Student: What surface does the binder cover on this SCP domain-containing protein from Haloferacaceae?
Target: MDTEPIHVETLVHHFVNEVRTDHGLSELAYDKDLERIARAHSEAMADRRFFSHTTPDGRSAFDRYVSHGYWSSTQRRRRCGENISRRTFRLSRIEGVSERRRARAVTELARTVVDGWMGSAGHRRNVLGQKWEREGVGAAIDASGSGSDTVRLYVTQNFA
Starting binder: PSLILRDDDDDSIAAARARDAERDRQRIEFLISLILLLRASGDSDRSTRRLIRFLERTLDQIARRLDDRQLDLAKFRDDDDDRRRRRRRR

Predicted complex (target, then binder):
Amino acid sequence: MDTEPIHVETLVHHFVNEVRTDHGLSELAYDKDLERIARAHSEAMADRRFFSHTTPDGRSAFDRYVSHGYWSSTQRRRRCGENISRRTFRLSRIEGVSERRRARAVTELARTVVDGWMGSAGHRRNVLGQKWEREGVGAAIDASGSGSDTVRLYVTQNFA
Amino acid sequence: PSLILRDDDDDSIAAARARDAERDRQRIEFLISLILLLRASGDSDRSTRRLIRFLERTLDQIARRLDDRQLDLAKFRDDDDDRRRRRRRR
């Protein structure tokens, strides 16, 4: 189940930049290191079934950037921001369907994630933050519901 | 515990690069399928045109990244580990 990624991250990045340019802001560059950080957190949330910026063992988003080695030892400004999302969906909308139906469903999921962030003042403030230059997006599905059609998509967005 | 090996760092970086390359290949397949879907749909609205342009740009960027990674691997393929090449952050 976890061997076939749903590829929602690229579309989330597009819709984030669509929203930003519609608000007169510059696009965020895509950062593969931030993607890795974001993906690890989404995987942790899916695997350990929690939904929080802080892991069950007490690690903040800032701690996860440090653990990754995101900033050099000489870097004095350490900008860090994070949005998370959890959405339920029916697995049958993306498995056992044509490529066309899968692509449409994944696009709708990505749009829903970004719309959700824009509908929340705190998340919206991050999405529209003028100080950000780059982002990474990482997603994971909670597949522990073997035999259940309803699954959870976790998406993490990290900014710098 | 932090007394442990610098070889963990090298193995970690190589594994991360391999996973990134595989994920990039899978993304290419998905992006091509989505571009084809959107063009076949006949939708010509502004949002659809913006998405298609973005997907085409992204596909090009990923293809360049994979080409650069292949060039790095070619330079590496014939040699023992070259310690001058400190590439953990690039």

Tutor: A mostly helical one. The binder's first helix lies against target H7, L11 and A103 and reaches the charged patch around K32 to R39. Its second follows target T10 through D22. Every structure and effect on binding here comes from computation, not experiment.

Student: How does R50Y/L51F in the binder alter the interaction?

Tutor: It is predicted to diminish it greatly. Binder R50 normally forms salt bridges with target E18 and D22, while L51 rests against target H14. The mutant has no reliable placement, but losing that positive charge plausibly hurts.

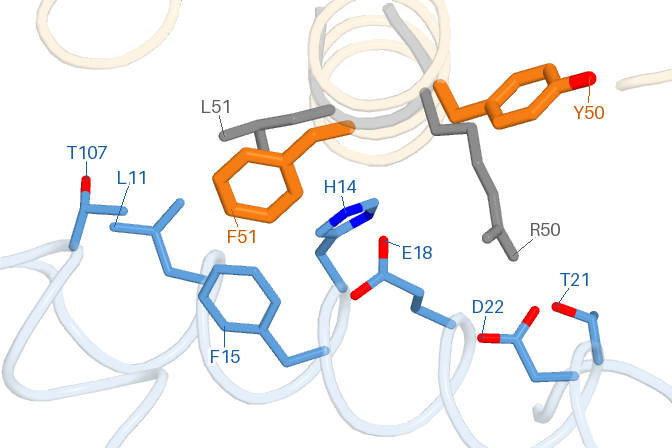
R50Y/L51F laid onto the earlier pose near target H14, E18 and D22, with old side chains gray, new ones orange and target residues blue. Dashes in these pictures mark polar contacts in a single prediction; the discussion ignores those that don't recur across predictions.

Student: Does R23L/L51V reduce affinity?

Tutor: Yes, in the prediction. Leucine removes a like-charge encounter with target R39 but hardly reaches that residue, and the shorter valine only grazes target H14. Lost packing may outweigh the electrostatic relief.

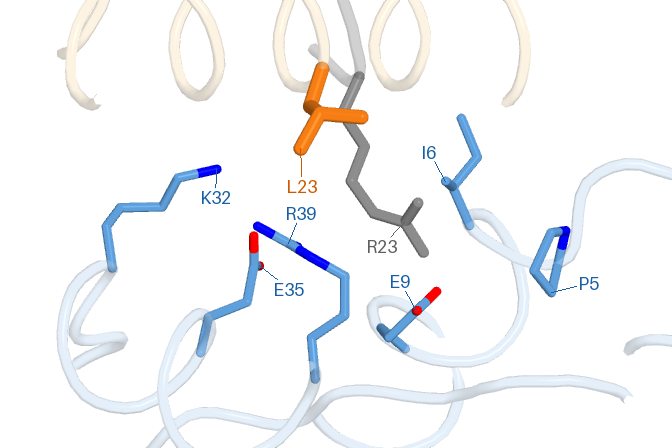
R23L near target I6, E35 and R39.

Student: Is F30A/R50M a weaker or stronger partner?

Tutor: Much weaker, the model suggests, with no trustworthy pose. Alanine removes the ring lying against target H7, L11, A103 and V106, and methionine cannot make arginine's salt bridges. Either loss could be responsible.

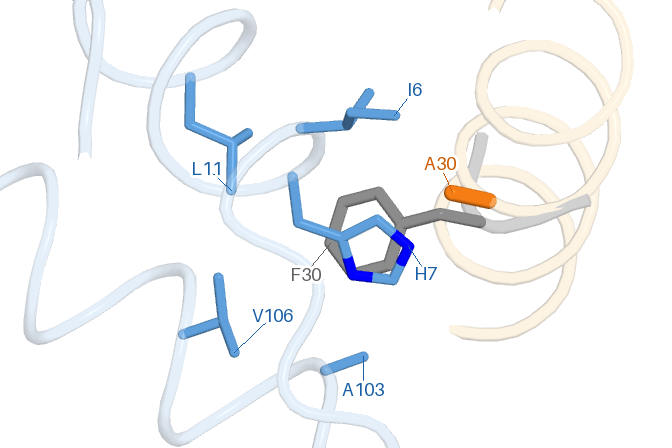
F30A near target H7, L11, A103 and V106.

Student: Would L34D/F54H count as affinity maturation?

Tutor: No, predicted affinity erodes. Binder L34 contacts target L11 and A103, and F54 covers target T10, H13 and H14. Both replacements are more polar, but the mutant's placement is too uncertain to assign blame.

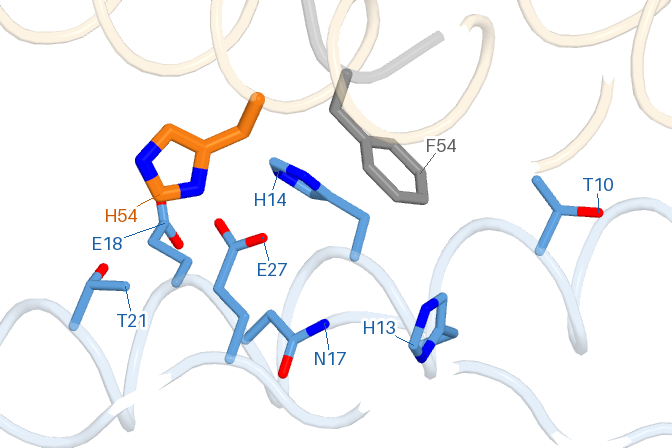
F54H near target T10, H13 and H14.

Student: What does S47F/R57V do to the interaction?

Tutor: It sharply diminishes it in the model. On the second helix, S47 only brushes target E18 and R111, and R57 target E27. Hydrophobic replacements may suit these charged neighbours poorly, though no dependable pose shows why.

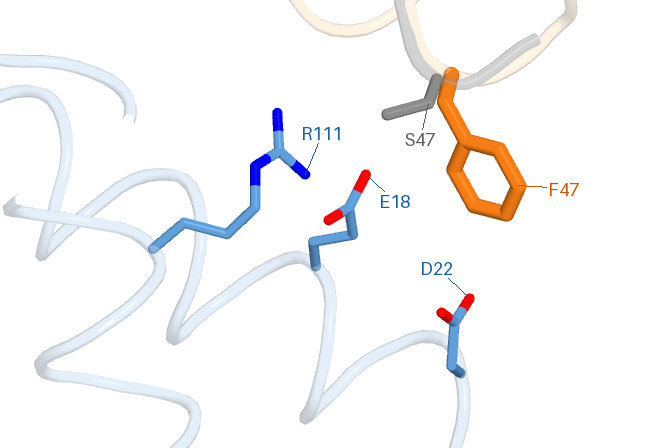
S47F near target E18, D22 and R111.

Student: Does F30M/L51E lower affinity?

Tutor: Yes, the predicted drop is large. Methionine replaces the flat ring beside target H7 and L11, and glutamate puts a charge where leucine meets target H14. Both could disturb packing, but the resulting arrangement is unresolved.

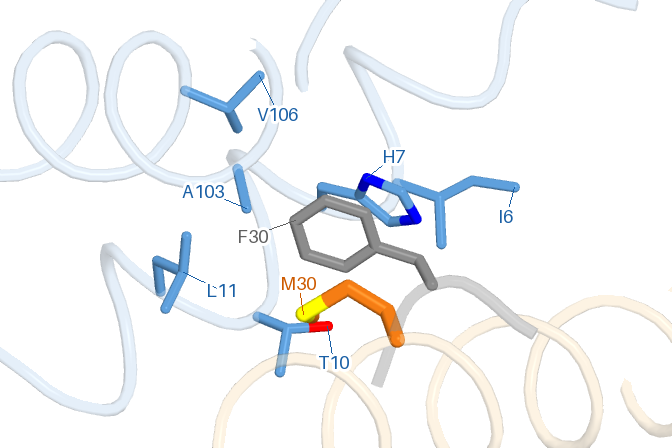
F30M near target H7, L11 and A103.

Student: Is R23Y/L36R weaker or stronger?

Tutor: Stronger, by prediction, so it becomes the current lead. Tyrosine lies against target I6 and R39, apparently easing charge repulsion while offering a broader surface than leucine does. Binder R27 also gains contact with target I6, although binder D20 loses its bridge to R39. Position 36 has no lasting target contact either way, so tyrosine is the likelier contributor, though it is not isolated.

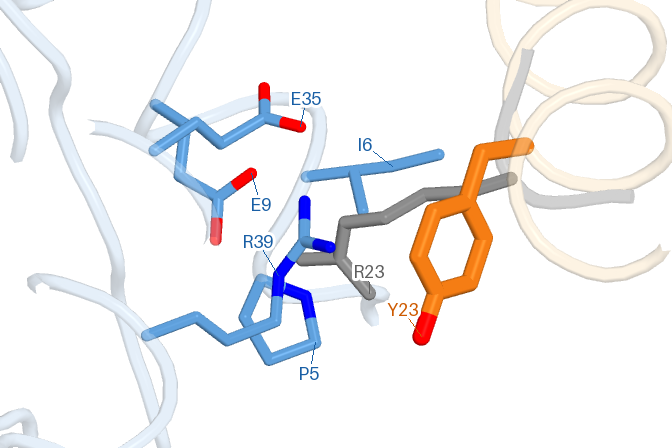
R23Y near target I6 and R39.

Student: Does S41W/L55M mature affinity?

Tutor: No, computed affinity erodes badly. Tryptophan turns a glancing contact with target R100 into real packing, while methionine loses leucine's faint touch on target L11. These contacts do not explain so large a decline.

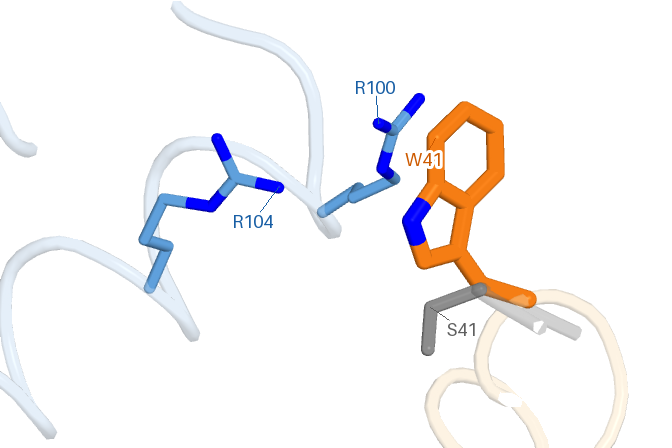
S41W near target R100 and R104.

Student: How does I4M/S33M affect the interaction?

Tutor: It is predicted to enhance it, and both changes join the current lead. Position 4 has no steady target contact before or after. Serine 33 skims target E99, and methionine also brushes A103. A little extra nonpolar surface might help, but the evidence is thin.

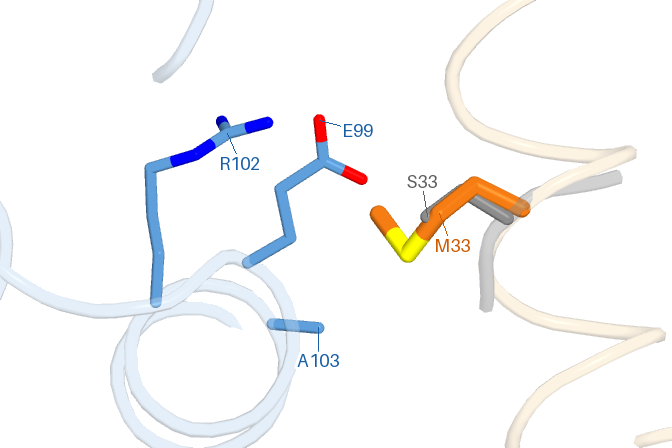
S33M near target E99, R102 and A103.

Student: Does F30Q/S47Y reduce affinity?

Tutor: Yes, steeply, according to the model, which cannot place it with confidence. Glutamine substitutes a polar amide for the ring against target H7, L11 and A103. Tyrosine adds bulk near target E18 and R111, as phenylalanine does in S47F. Both are suspects.

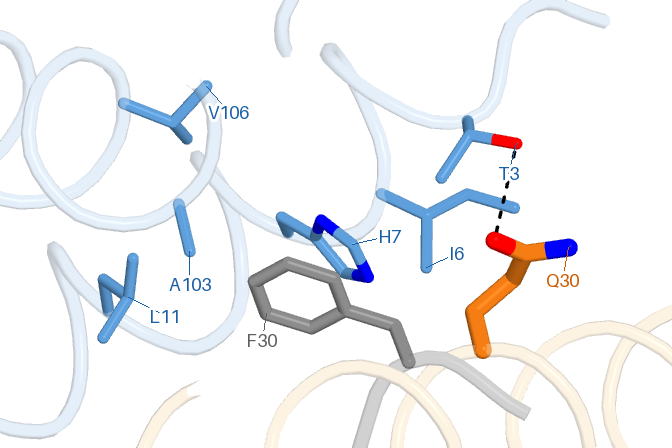
F30Q near target H7, L11 and A103.

Student: Is L5H/F30L a weaker or stronger partner?

Tutor: Far weaker, it appears from the prediction. Position 5 stays out of steady contact. Leucine 30 keeps target H7 but loses L11 and A103. With the other replacements here, this suggests that the ring's size and shape matter beyond hydrophobicity, although each comes with a second change.

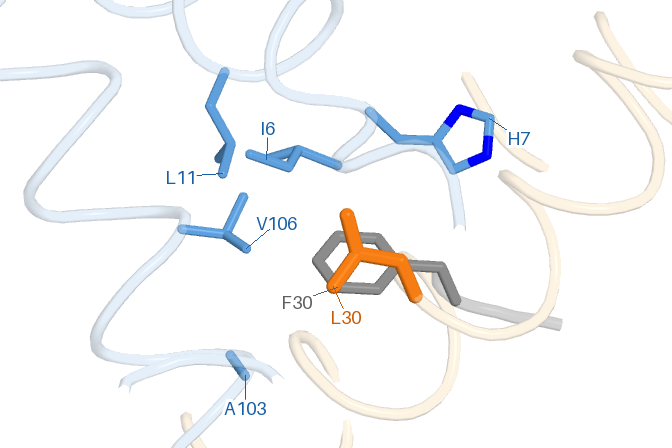
F30L near target H7, L11 and A103.

Student: Would R46M/R50A be affinity-maturing?

Tutor: No, modelled affinity falls. Position 46 loses its marginal contact with target D22. Alanine 50 merely grazes target H14, giving up arginine's packing against E18, hydrogen bond to T21 and salt bridge with D22.

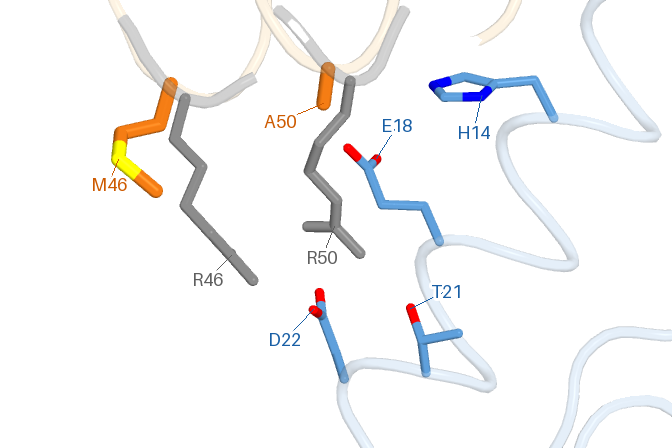
R46M/R50A near target E18, T21 and D22.

Student: How does R50Y alone alter the interaction?

Tutor: It diminishes the predicted interaction. Tyrosine makes only light contact with target H14 and E18, losing the bonds to T21 and D22. This isolates position 50, where bulk seems no substitute for a long, positive hydrogen-bond donor.

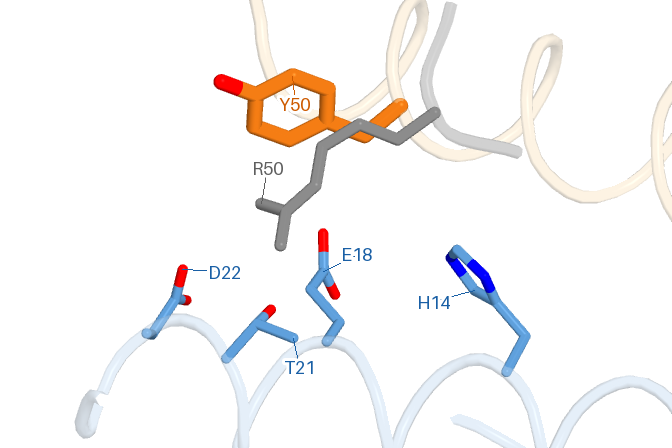
R50Y near target H14, E18, T21 and D22.

Student: Does L5R/F54M reduce affinity?

Tutor: Yes, a large reduction is predicted. Position 5 again has no stable contact. Methionine 54 keeps target H14 and gains E18 but leaves T10 and H13. Binder L51 also loses target H14, so the broad ring may help seat the second helix.

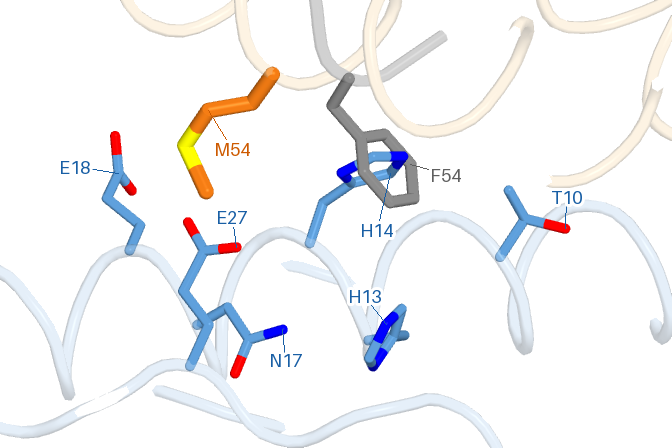
F54M near target T10, H13, H14 and E18.

Student: Is L51N weaker or stronger?

Tutor: Weaker, the model indicates. Asparagine trades packing against target H14 for a hydrogen bond to it, while binder R50 loses its packing on target E18 and its bond to T21. The new bond apparently does not repay that rearrangement.

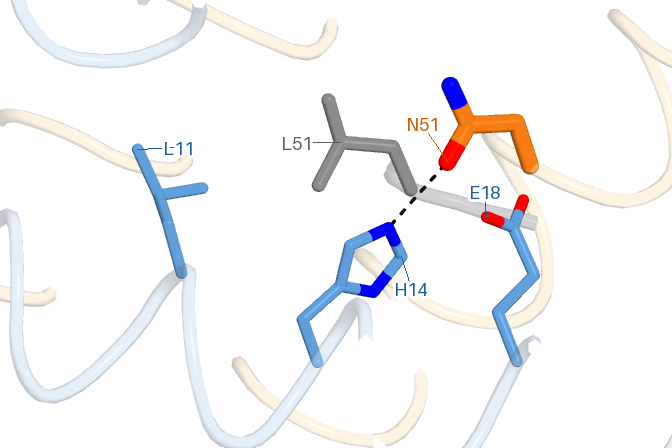
L51N near target L11, H14 and E18.

Student: Would L34D alone mature affinity?

Tutor: Yes, predicted affinity rises, making this the current lead. Aspartate gives up leucine's contact with target L11 and hydrogen-bonds to H7. Binder F30 shifts from target L11 and A103 toward I6 and T10, keeping H7. The bond and the repacking may both help. This also points to F54H as the liability in L34D/F54H, though the backgrounds differ.

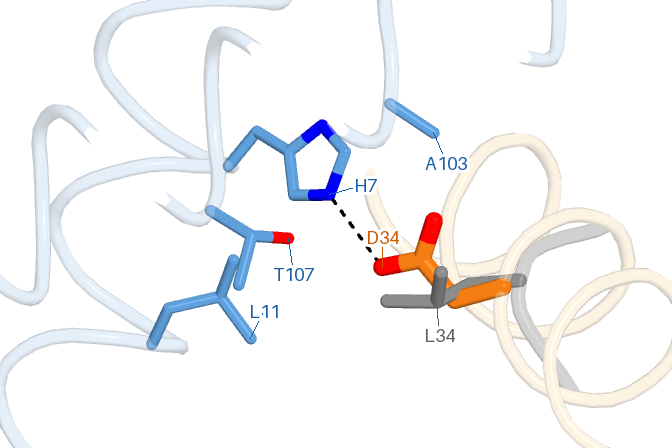
L34D near target H7, L11 and A103.

Student: Which design is best overall?

Tutor: That one, carrying I4M/R23Y/S33M/L34D/L36R. Its predicted binding is far better than the starting design's, and its interface is modelled with confidence.
Final binder: PSLMLRDDDDDSIAAARARDAEYDRQRIEFLIMDIRLLRASGDSDRSTRRLIRFLERTLDQIARRLDDRQLDLAKFRDDDDDRRRRRRRR

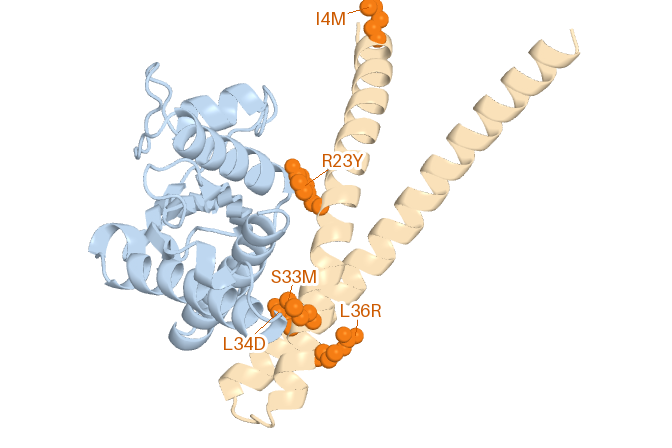
The final complex, with the target pale blue, the binder pale orange and changed side chains as orange spheres.

Student: So what does this target want from a binder?

Tutor: On the first helix, the predictions favor phenylalanine at 30 against target I6, H7 and T10, and aspartate at 34 to bond with H7. Tyrosine at 23, beside target I6 and R39, and methionine at 33, against E99, are supported only by paired changes. Binder D20, D24 and R27 retain salt bridges to target R36, K32 and E35, respectively, but are untested.

On the second helix, they favor arginine at 50 for target E18, T21 and D22, leucine at 51 against H14, and phenylalanine at 54 across T10, H13 and H14. Avoid replacing the rings at 30 and 54, neutralizing 50 or making 51 polar, and be wary of bulky aromatics at 41 and 47. A new hydrogen bond appears worthwhile only when the neighbouring side chains still find good contacts.